Scientist: The target is thioredoxin domain-containing protein 17 from Endopterygota.

Target sequence: MVVTHNVKGYDEFTKKMEELENGDEPVHVLFSGGKDEKGESWCPYCVKAEPVIHDALKKAPGNSHFVHVDVGERAYWKDLNCPFRKDPNTHLIFLPTLLRWKRPQRLDGERCSNQDLVEMMFEDED

Starting minibinder: DEYELEERREELEERRKEYYKKLKEFQKLVMKAEDKYWDFMLKARAKGQKEEKRKLDALISMLLRGITEIYEEISEVEEEIEEIEDELED

Here is the predicted structure of the unmutated complex.
């Protein structure tokens, strides 16, 4: 069973990734816009991608980790100095972004709603 | 003097603008490389064409390192601008 982690904001994100650093298991990270008081993300592509990603997690290796990162408010994300944009491990351009930690490939935006691509991301062993 | 500091600040602000322009160009190149990677993976259906995958991985990694370097240059410029602004406040 995939181990799921939920973190909010950059500090929790970096702390979680440090906790997972010494493991050999695959780590996949989803970055998405935060949810408003109605419980819905301000990021329309994130809303569309969420059910696709949750379904595709069934294809992830059972010993792997999935980290869901709530990036925060829209205004915070749009600031060019946003730490998620500047972090050398992420260099986020769009939300959502799904990536395998320490690997260069990523799925951003609309591609995170492509079932085949998301399943390939979780199944990739190289 | 204050004139020289203002000229330096304006020069640095122009350099920062050029770095952000270059950043956007690299971001576009990353997105194109990622598109090629995933289009390739869909066609190959992960049939183990490891050499082409490695070439695309290397390209994406190189572009991401370029983005890191650009952000480092921007940070250095912003630090110097901040120092100048502090001196002008005195």
């Amino acid at each position: 069973m995939v181990v799921t982690h939920n973190v909010k904001g950059y500090d929790e994100f970096t702390k979680k990734m440090e906790e997972l650093e010494n493991g050999d298991e695959p780590v996949h990270v989803l970055f998405s816009g935060g949810k408003d008081e109605k419980g819905e993300s301000w990021c329309p592509y994130c809303v569309k991608a969420e059910p696709v990603i949750h379904d595709a997690l069934k294809k992830a290796p059972g010993n792997s980790h999935f980290v869901h990162v709530d990036v925060g408010e829209r205004a915070y994300w749009k600031d060019l100095n946003c730490p998620f944009r500047k972090d050398p491990n992420t260099h986020l351009i769009f939300l959502p972004t799904l990536l395998r930690w320490k690997r260069p490939q990523r799925l951003d935006g609309e591609r995170c709603s492509n079932q085949d691509l998301v399943e390939m991301m979780f199944e990739d062993e190289d | 003097d204050e004139y020289e500091l203002e000229e330096r600040r304006e020069e640095l602000e122009e350099r920062r603008k050029e770095y952000y322009k270059k950043l956007k160009e690299f971001q576009k190149l990353v997105m194109k490389a990622e598109d090629k990677y995933w289009d390739f993976m869909l066609k190959a259906r992960a049939k183990g064409q490891k050499e082409e995958k490695r070439k695309l991985d290397a390209l994406i990694s190189m572009l991401l390192r370029g983005i890191t370097e650009i952000y480092e240059e921007i940070s250095e410029v912003e630090e110097e601008i901040e120092e100048i602004e502090d001196e002008l406040e005195d």

Colleague: Every structure and binding effect we discuss is a computational prediction, not a measurement.

Scientist: The binder's Ile60, in its second helix, rests against the target's Pro104. Is Ile60Tyr a neutral swap for binding?

Colleague: Yes, it is predicted to be neutral, so the starting design remains the reference. Tyrosine adds contact with the target's Gln105 and hydrogen bonds to Arg106 and the Pro104 backbone, but these bring no apparent benefit.

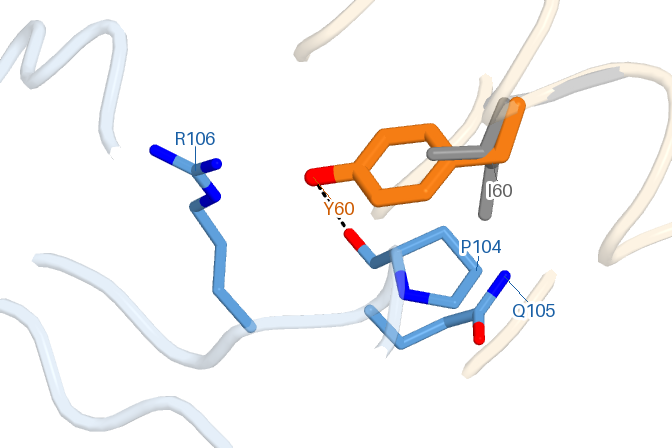
Ile60Tyr beside the target's Pro104, Gln105 and Arg106, with the old side chain gray, the new one orange and target residues blue. The close-ups each come from a single predicted structure, whose polar contacts are dashed; a bond that most other predictions lack is treated as absent in the text.

Scientist: Asp35, in the first helix, forms a salt bridge with the target's Arg111. After Asp35Asn, does the binder hold on more or less avidly?

Colleague: More avidly, the prediction says, and this mutant becomes the reference. Asparagine hydrogen-bonds to Arg111 instead. A neutral group may be cheaper to strip of water, and the binder's Asp39 already offers that arginine a negative charge.

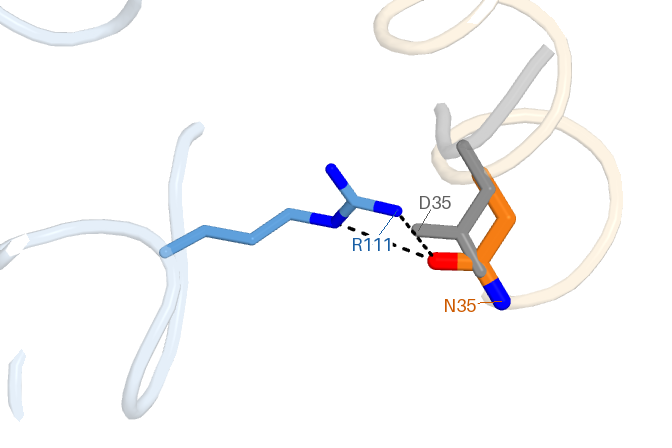
Asp35Asn with the target's Arg111.

Scientist: Glu34 lies against the target's Arg106 and forms a salt bridge with it, but is also near the like-charged Asp108. Does Glu34Lys make a better binder than the reference?

Colleague: No, a poorer one is predicted, so we keep the reference. Lysine pairs with Asp108 while still lying against Arg106. Placing a positive charge beside that arginine may cost more than the new pairing returns.

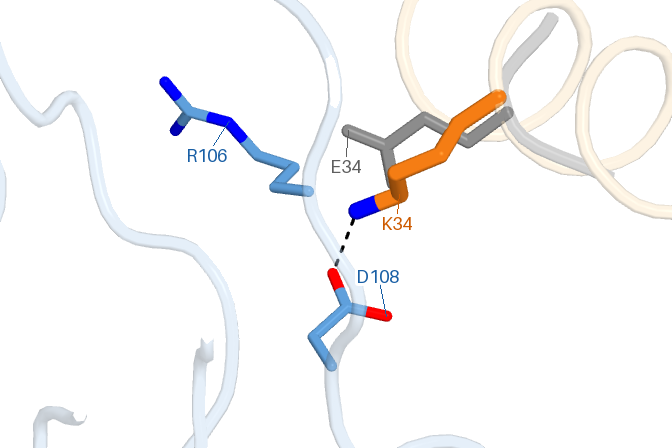
Glu34Lys with the target's Arg106 and Asp108.

Scientist: Next come Ala46Gly and Asp57Leu together. Ala46, in the binder's loop, has no lasting target contact, while Asp57, in the second helix, touches the target's Pro104 and hydrogen-bonds to Gln105. Is this mutant a weaker or stronger partner?

Colleague: Much stronger, as modelled, and both swaps enter the reference. Leu57 nestles against Pro104 and Gln105, while Gly46 stays clear of the target. A nonpolar side chain plausibly suits the proline ring better than a charge does, but glycine could also ease the loop's turn, so neither swap can claim the credit.

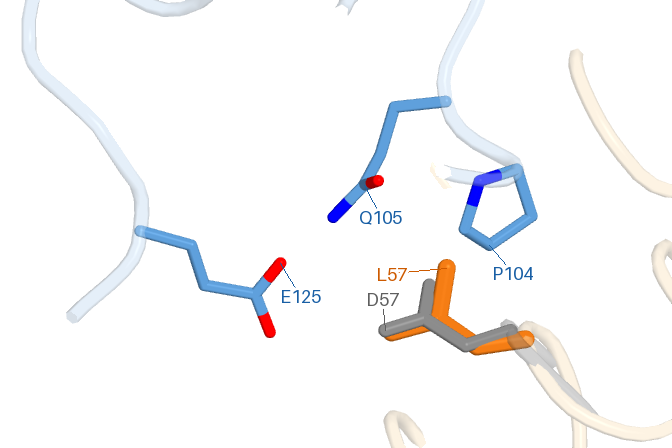
Asp57Leu with the target's Pro104, Gln105 and Glu125.

Scientist: Arg16, in the first helix, makes no regular contact with the target. Can Arg16Glu be regarded as beneficial?

Colleague: No, it is predicted to be inconsequential and isn't kept. Glutamate makes no contact either, so the charge reversal is probably too remote to matter.

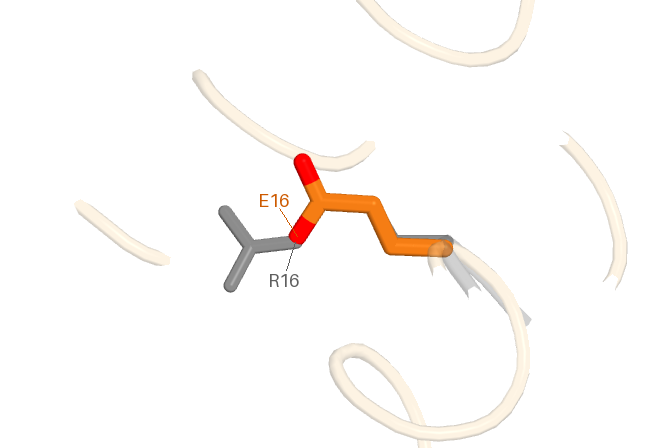
Arg16Glu, with no target residue near enough to draw.

Scientist: Asn35 leans on the target's Arg111 and hydrogen-bonds to it. Is Asn35Ser a neutral change?

Colleague: Yes, neutral in the prediction, and Asn35 stays. Serine gives up the packing but keeps a hydrogen bond, suggesting that an uncharged polar group is what suits this position.

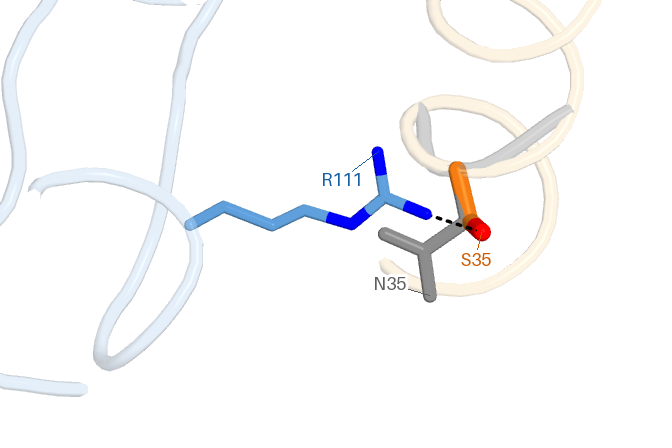
Asn35Ser with the target's Arg111.

Scientist: Glu34 now meets the target's Arg106 through packing, a salt bridge and a hydrogen bond to its backbone. After Glu34Ser, is binding more or less avid?

Colleague: More avid, by the prediction, so Ser34 joins the reference. Only the bond to the Arg106 backbone remains, which makes the salt bridge look dispensable. Taken with the lysine result, this suggests that a small, uncharged side chain fits against this target strand better than a long, charged one.

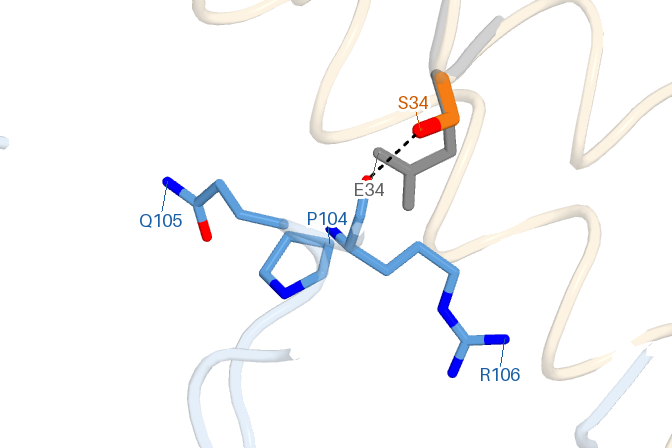
Glu34Ser with the target's Pro104, Gln105 and Arg106.

Scientist: Glu78, in the second helix, only grazes the target's Asn81. Does Glu78Asn give a better binder?

Colleague: No, the two are predicted to be on par, and the reference stands. The shorter asparagine loses that marginal contact, which probably contributed little. Elsewhere, the binder's Tyr37 gains a hydrogen bond to the target's Glu125, without evident benefit.

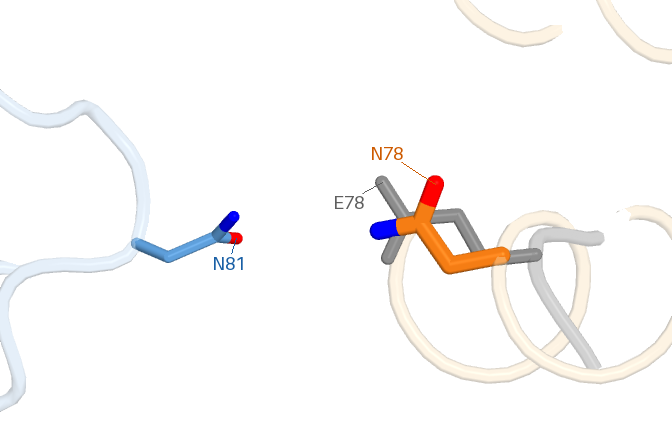
Glu78Asn with the target's Asn81.

Scientist: Tyr20, in the first helix, sits against the target's Leu80. Is the Tyr20Phe mutant a weaker or stronger partner?

Colleague: Neither, as computed, so Tyr20 stays. Phenylalanine covers Leu80 too, which implies that the ring makes the contact and the hydroxyl is optional.

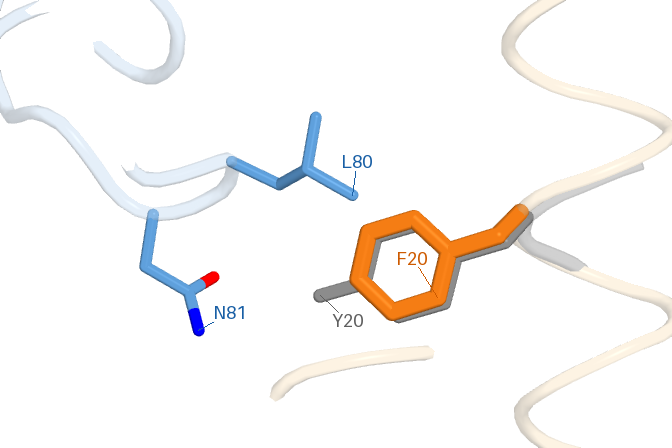
Tyr20Phe with the target's Leu80 and Asn81.

Scientist: Ile67, in the second helix, contacts the target's His91. Does Ile67Met help engage the target?

Colleague: No, the predicted effect is negligible, and we leave it out. Methionine also lies against His91, so either nonpolar shape seems to serve.

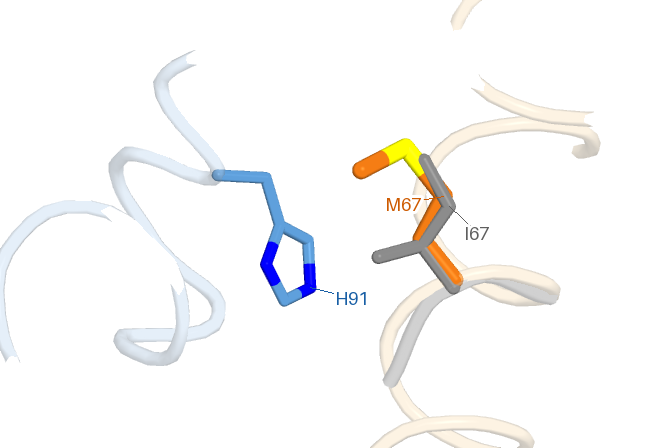
Ile67Met with the target's His91.

Scientist: Now take Ile67His with Thr68Asn. Ile67 touches the target's His91, while Thr68 touches Pro88 and hydrogen-bonds to His91. Is that pair neutral?

Colleague: No, it is predicted to be detrimental and is dropped. His67 still meets His91, and Asn68 touches and hydrogen-bonds to both Pro88 and His91. The binder's Lys53 also gains a salt bridge to the target's Glu125. However, the binder's Leu64 loses the target's Arg106, and its Tyr71 loses His91. A more polar pair may disturb the packing around this target loop, though we can't tell which swap is responsible.

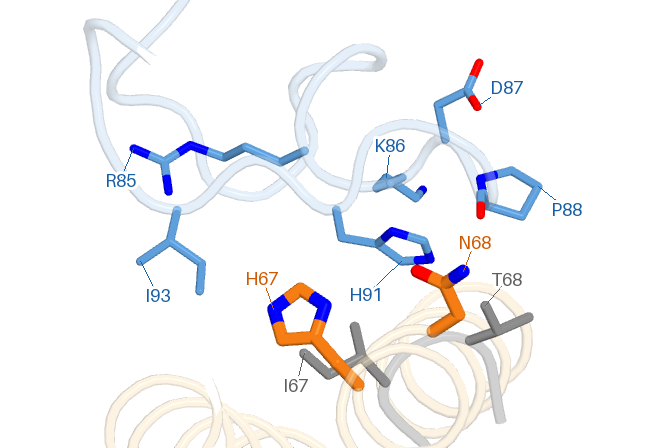
Ile67His and Thr68Asn with the target's Arg85, Lys86, Asp87, Pro88, His91 and Ile93.

Scientist: Arg16Glu comes up again, now on the reference carrying Ser34, where Arg16 is still away from the target. Is binding more or less avid?

Colleague: Neither; predicted binding looks unchanged, and Arg16 stays. Glu16 again touches nothing on the target. The salt bridge from the binder's Arg45 to the target's Asp116 disappears, apparently at no cost.

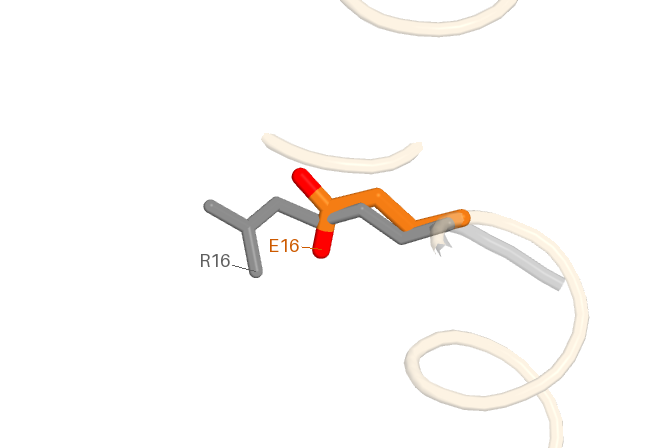
Arg16Glu, with no target residue within drawing range.

Scientist: Gln27, in the first helix, rests on the target's Ile93, and Arg45, in the loop, pairs with the target's Asp116. Does Gln27Pro with Arg45Gln make a better binder?

Colleague: No, a far poorer one in the prediction, and both are discarded. Neither new residue keeps a lasting contact, and the binder shifts on the target. Its Met41 loses the target's Met120, and its Thr68 loses Pro88. Proline lacks the backbone hydrogen a helix needs, so it is the likelier culprit, especially as the Arg45 bridge just vanished harmlessly. Still, neither swap is tested alone.

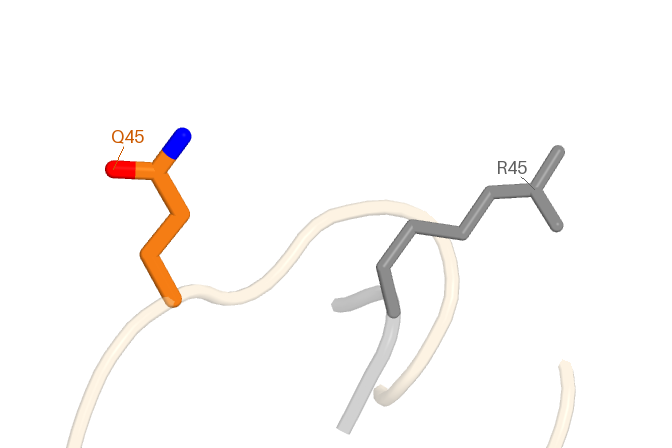
Arg45Gln, with the reference binder overlaid on the mutant's pose and no target residue near enough to draw.

Scientist: Glu89, at the end of the second helix, has no persistent target contact. Is Glu89Asn a weaker or stronger partner?

Colleague: Neither, according to the prediction, so the reference holds. Asn89 is also outside the interface, which probably explains it. The binder's Tyr37 gains a hydrogen bond to the target's Gln105, and the Arg45 bridge drops out again.

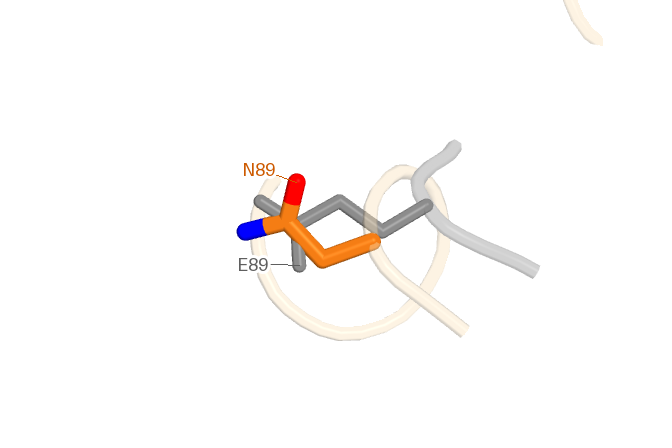
Glu89Asn, with no target residue close enough to show.

Scientist: Back to Ile60, against the target's Pro104. Can Ile60Val be counted as beneficial?

Colleague: No, it makes no real predicted difference and isn't adopted. Valine still reaches Pro104. Since tyrosine was also tolerated, size seems unimportant here provided the proline is covered.

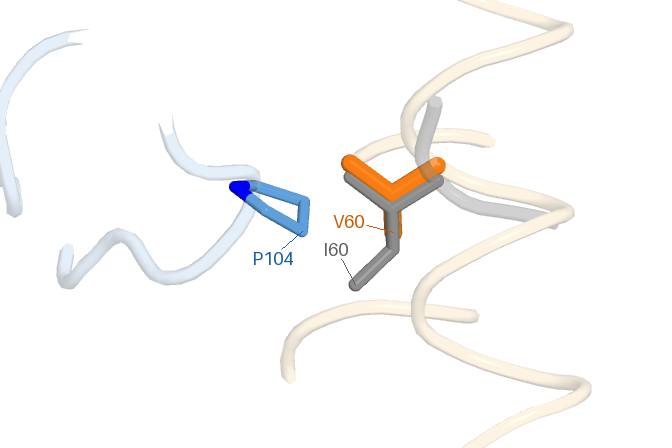
Ile60Val with the target's Pro104.

Scientist: Leu42, in the first helix, lies on the target's Leu117 and Met120. Is Leu42Ile neutral?

Colleague: Yes, as modelled, and Leu42 remains. Isoleucine keeps both contacts, so this greasy patch on a target helix seems to accept either shape. The Arg45 bridge is once more lost without apparent penalty.

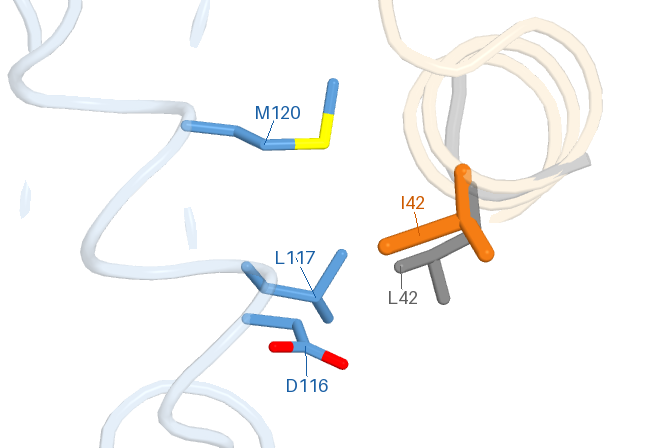
Leu42Ile with the target's Asp116, Leu117 and Met120.

Scientist: What about Ile67Met and Glu78Asn combined? Ile67 touches the target's His91, and Glu78 just brushes Asn81. More or less avid?

Colleague: Predicted binding is about the same, so neither is carried forward. Met67 keeps His91 and Asn78 loses its faint contact, just as each does separately, with no sign that they cooperate.

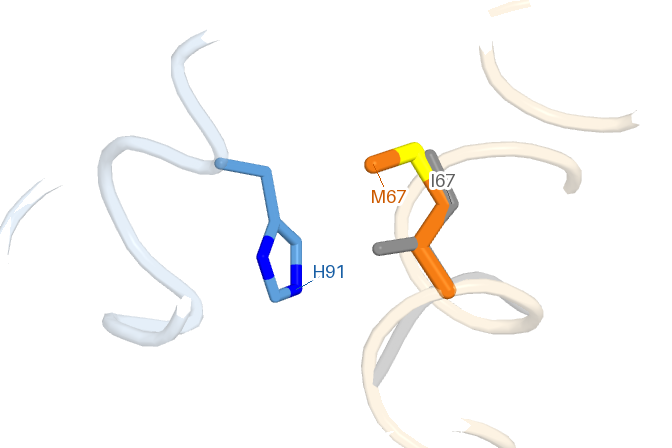
Ile67Met with the target's His91.

Scientist: Met41, in the first helix, contacts the target's Met120. Is the Met41Leu mutant a better binder than the reference?

Colleague: No, they are computed to be on par, and we keep Met41. Leucine preserves the nonpolar contact with Met120, which is probably enough. The binder's Asn35 loses a backbone hydrogen bond involving the target's Arg111, to no visible effect.

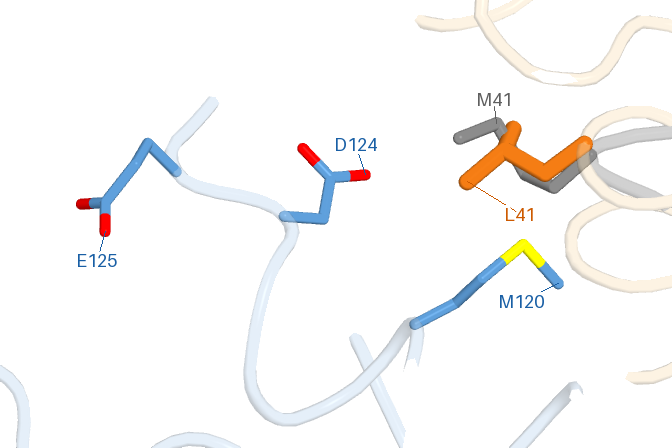
Met41Leu with the target's Met120, Asp124 and Glu125.

Scientist: Tyr37, in the first helix, lies against the target's Gln105. Is Tyr37Ile a weaker or stronger partner?

Colleague: Weaker, in the prediction, so Tyr37 stays. Isoleucine loses touch with Gln105, and so does the binder's neighbouring Trp38. The Asn35 backbone bond and Arg45 bridge go too, but both also disappear in neutral mutants. The likelier cause is losing a broad ring that can reach Gln105.

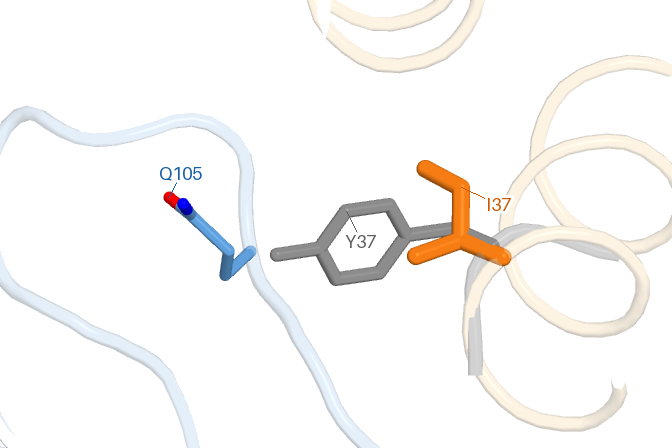
Tyr37Ile with the target's Gln105.

Scientist: Which design comes out best overall?

Colleague: The one carrying Glu34Ser, Asp35Asn, Ala46Gly and Asp57Leu. It is predicted to bind far better than the start, with a confidently modelled interface.

Final sequence: DEYELEERREELEERRKEYYKKLKEFQKLVMKASNKYWDFMLKARGKGQKEEKRKLLALISMLLRGITEIYEEISEVEEEIEEIEDELED

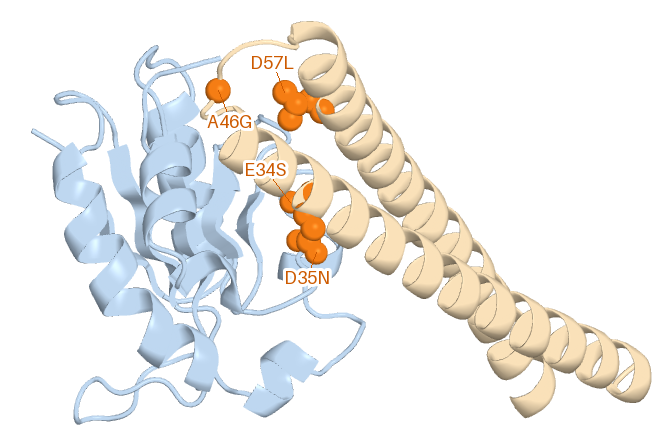
The final complex, with the target pale blue, the binder pale orange and side chains that differ from the start as orange spheres.

Scientist: So what does this target want from a binder?

Colleague: The predictions favor nonpolar packing supported by uncharged hydrogen bonding. The binder's Trp38, though never swapped, looks central: it touches the target's Gln105, Leu107, Leu117, Met120 and Met121, and hydrogen-bonds to the Arg106 backbone. Beside it, they favor nonpolar side chains at 41 and 42, tyrosine at 37, serine at 34, and asparagine or serine at 35 facing the target's Arg111, which also pairs with the binder's Asp39. Further along that helix, Gln27, Val30 and Met31 cover the target's Ile93, and either tyrosine or phenylalanine at 20 serves for Leu80.

On the second helix, they favor covering the target's Pro104 with Leu57, whose gain is shared with Gly46, and with a hydrophobic residue at 60. Around the target's His91, they favor retaining Leu64, Thr68 and Tyr71, with isoleucine or methionine at 67. The swaps at 16, 78 and 89 matter little.

The predictions argue against long, charged side chains at 34, aspartate at 35, isoleucine at 37, His67 with Asn68, and Pro27 with Gln45. They also caution against adding salt bridges or hydrogen bonds for their own sake, since every predicted gain here comes with a charge removed from the interface.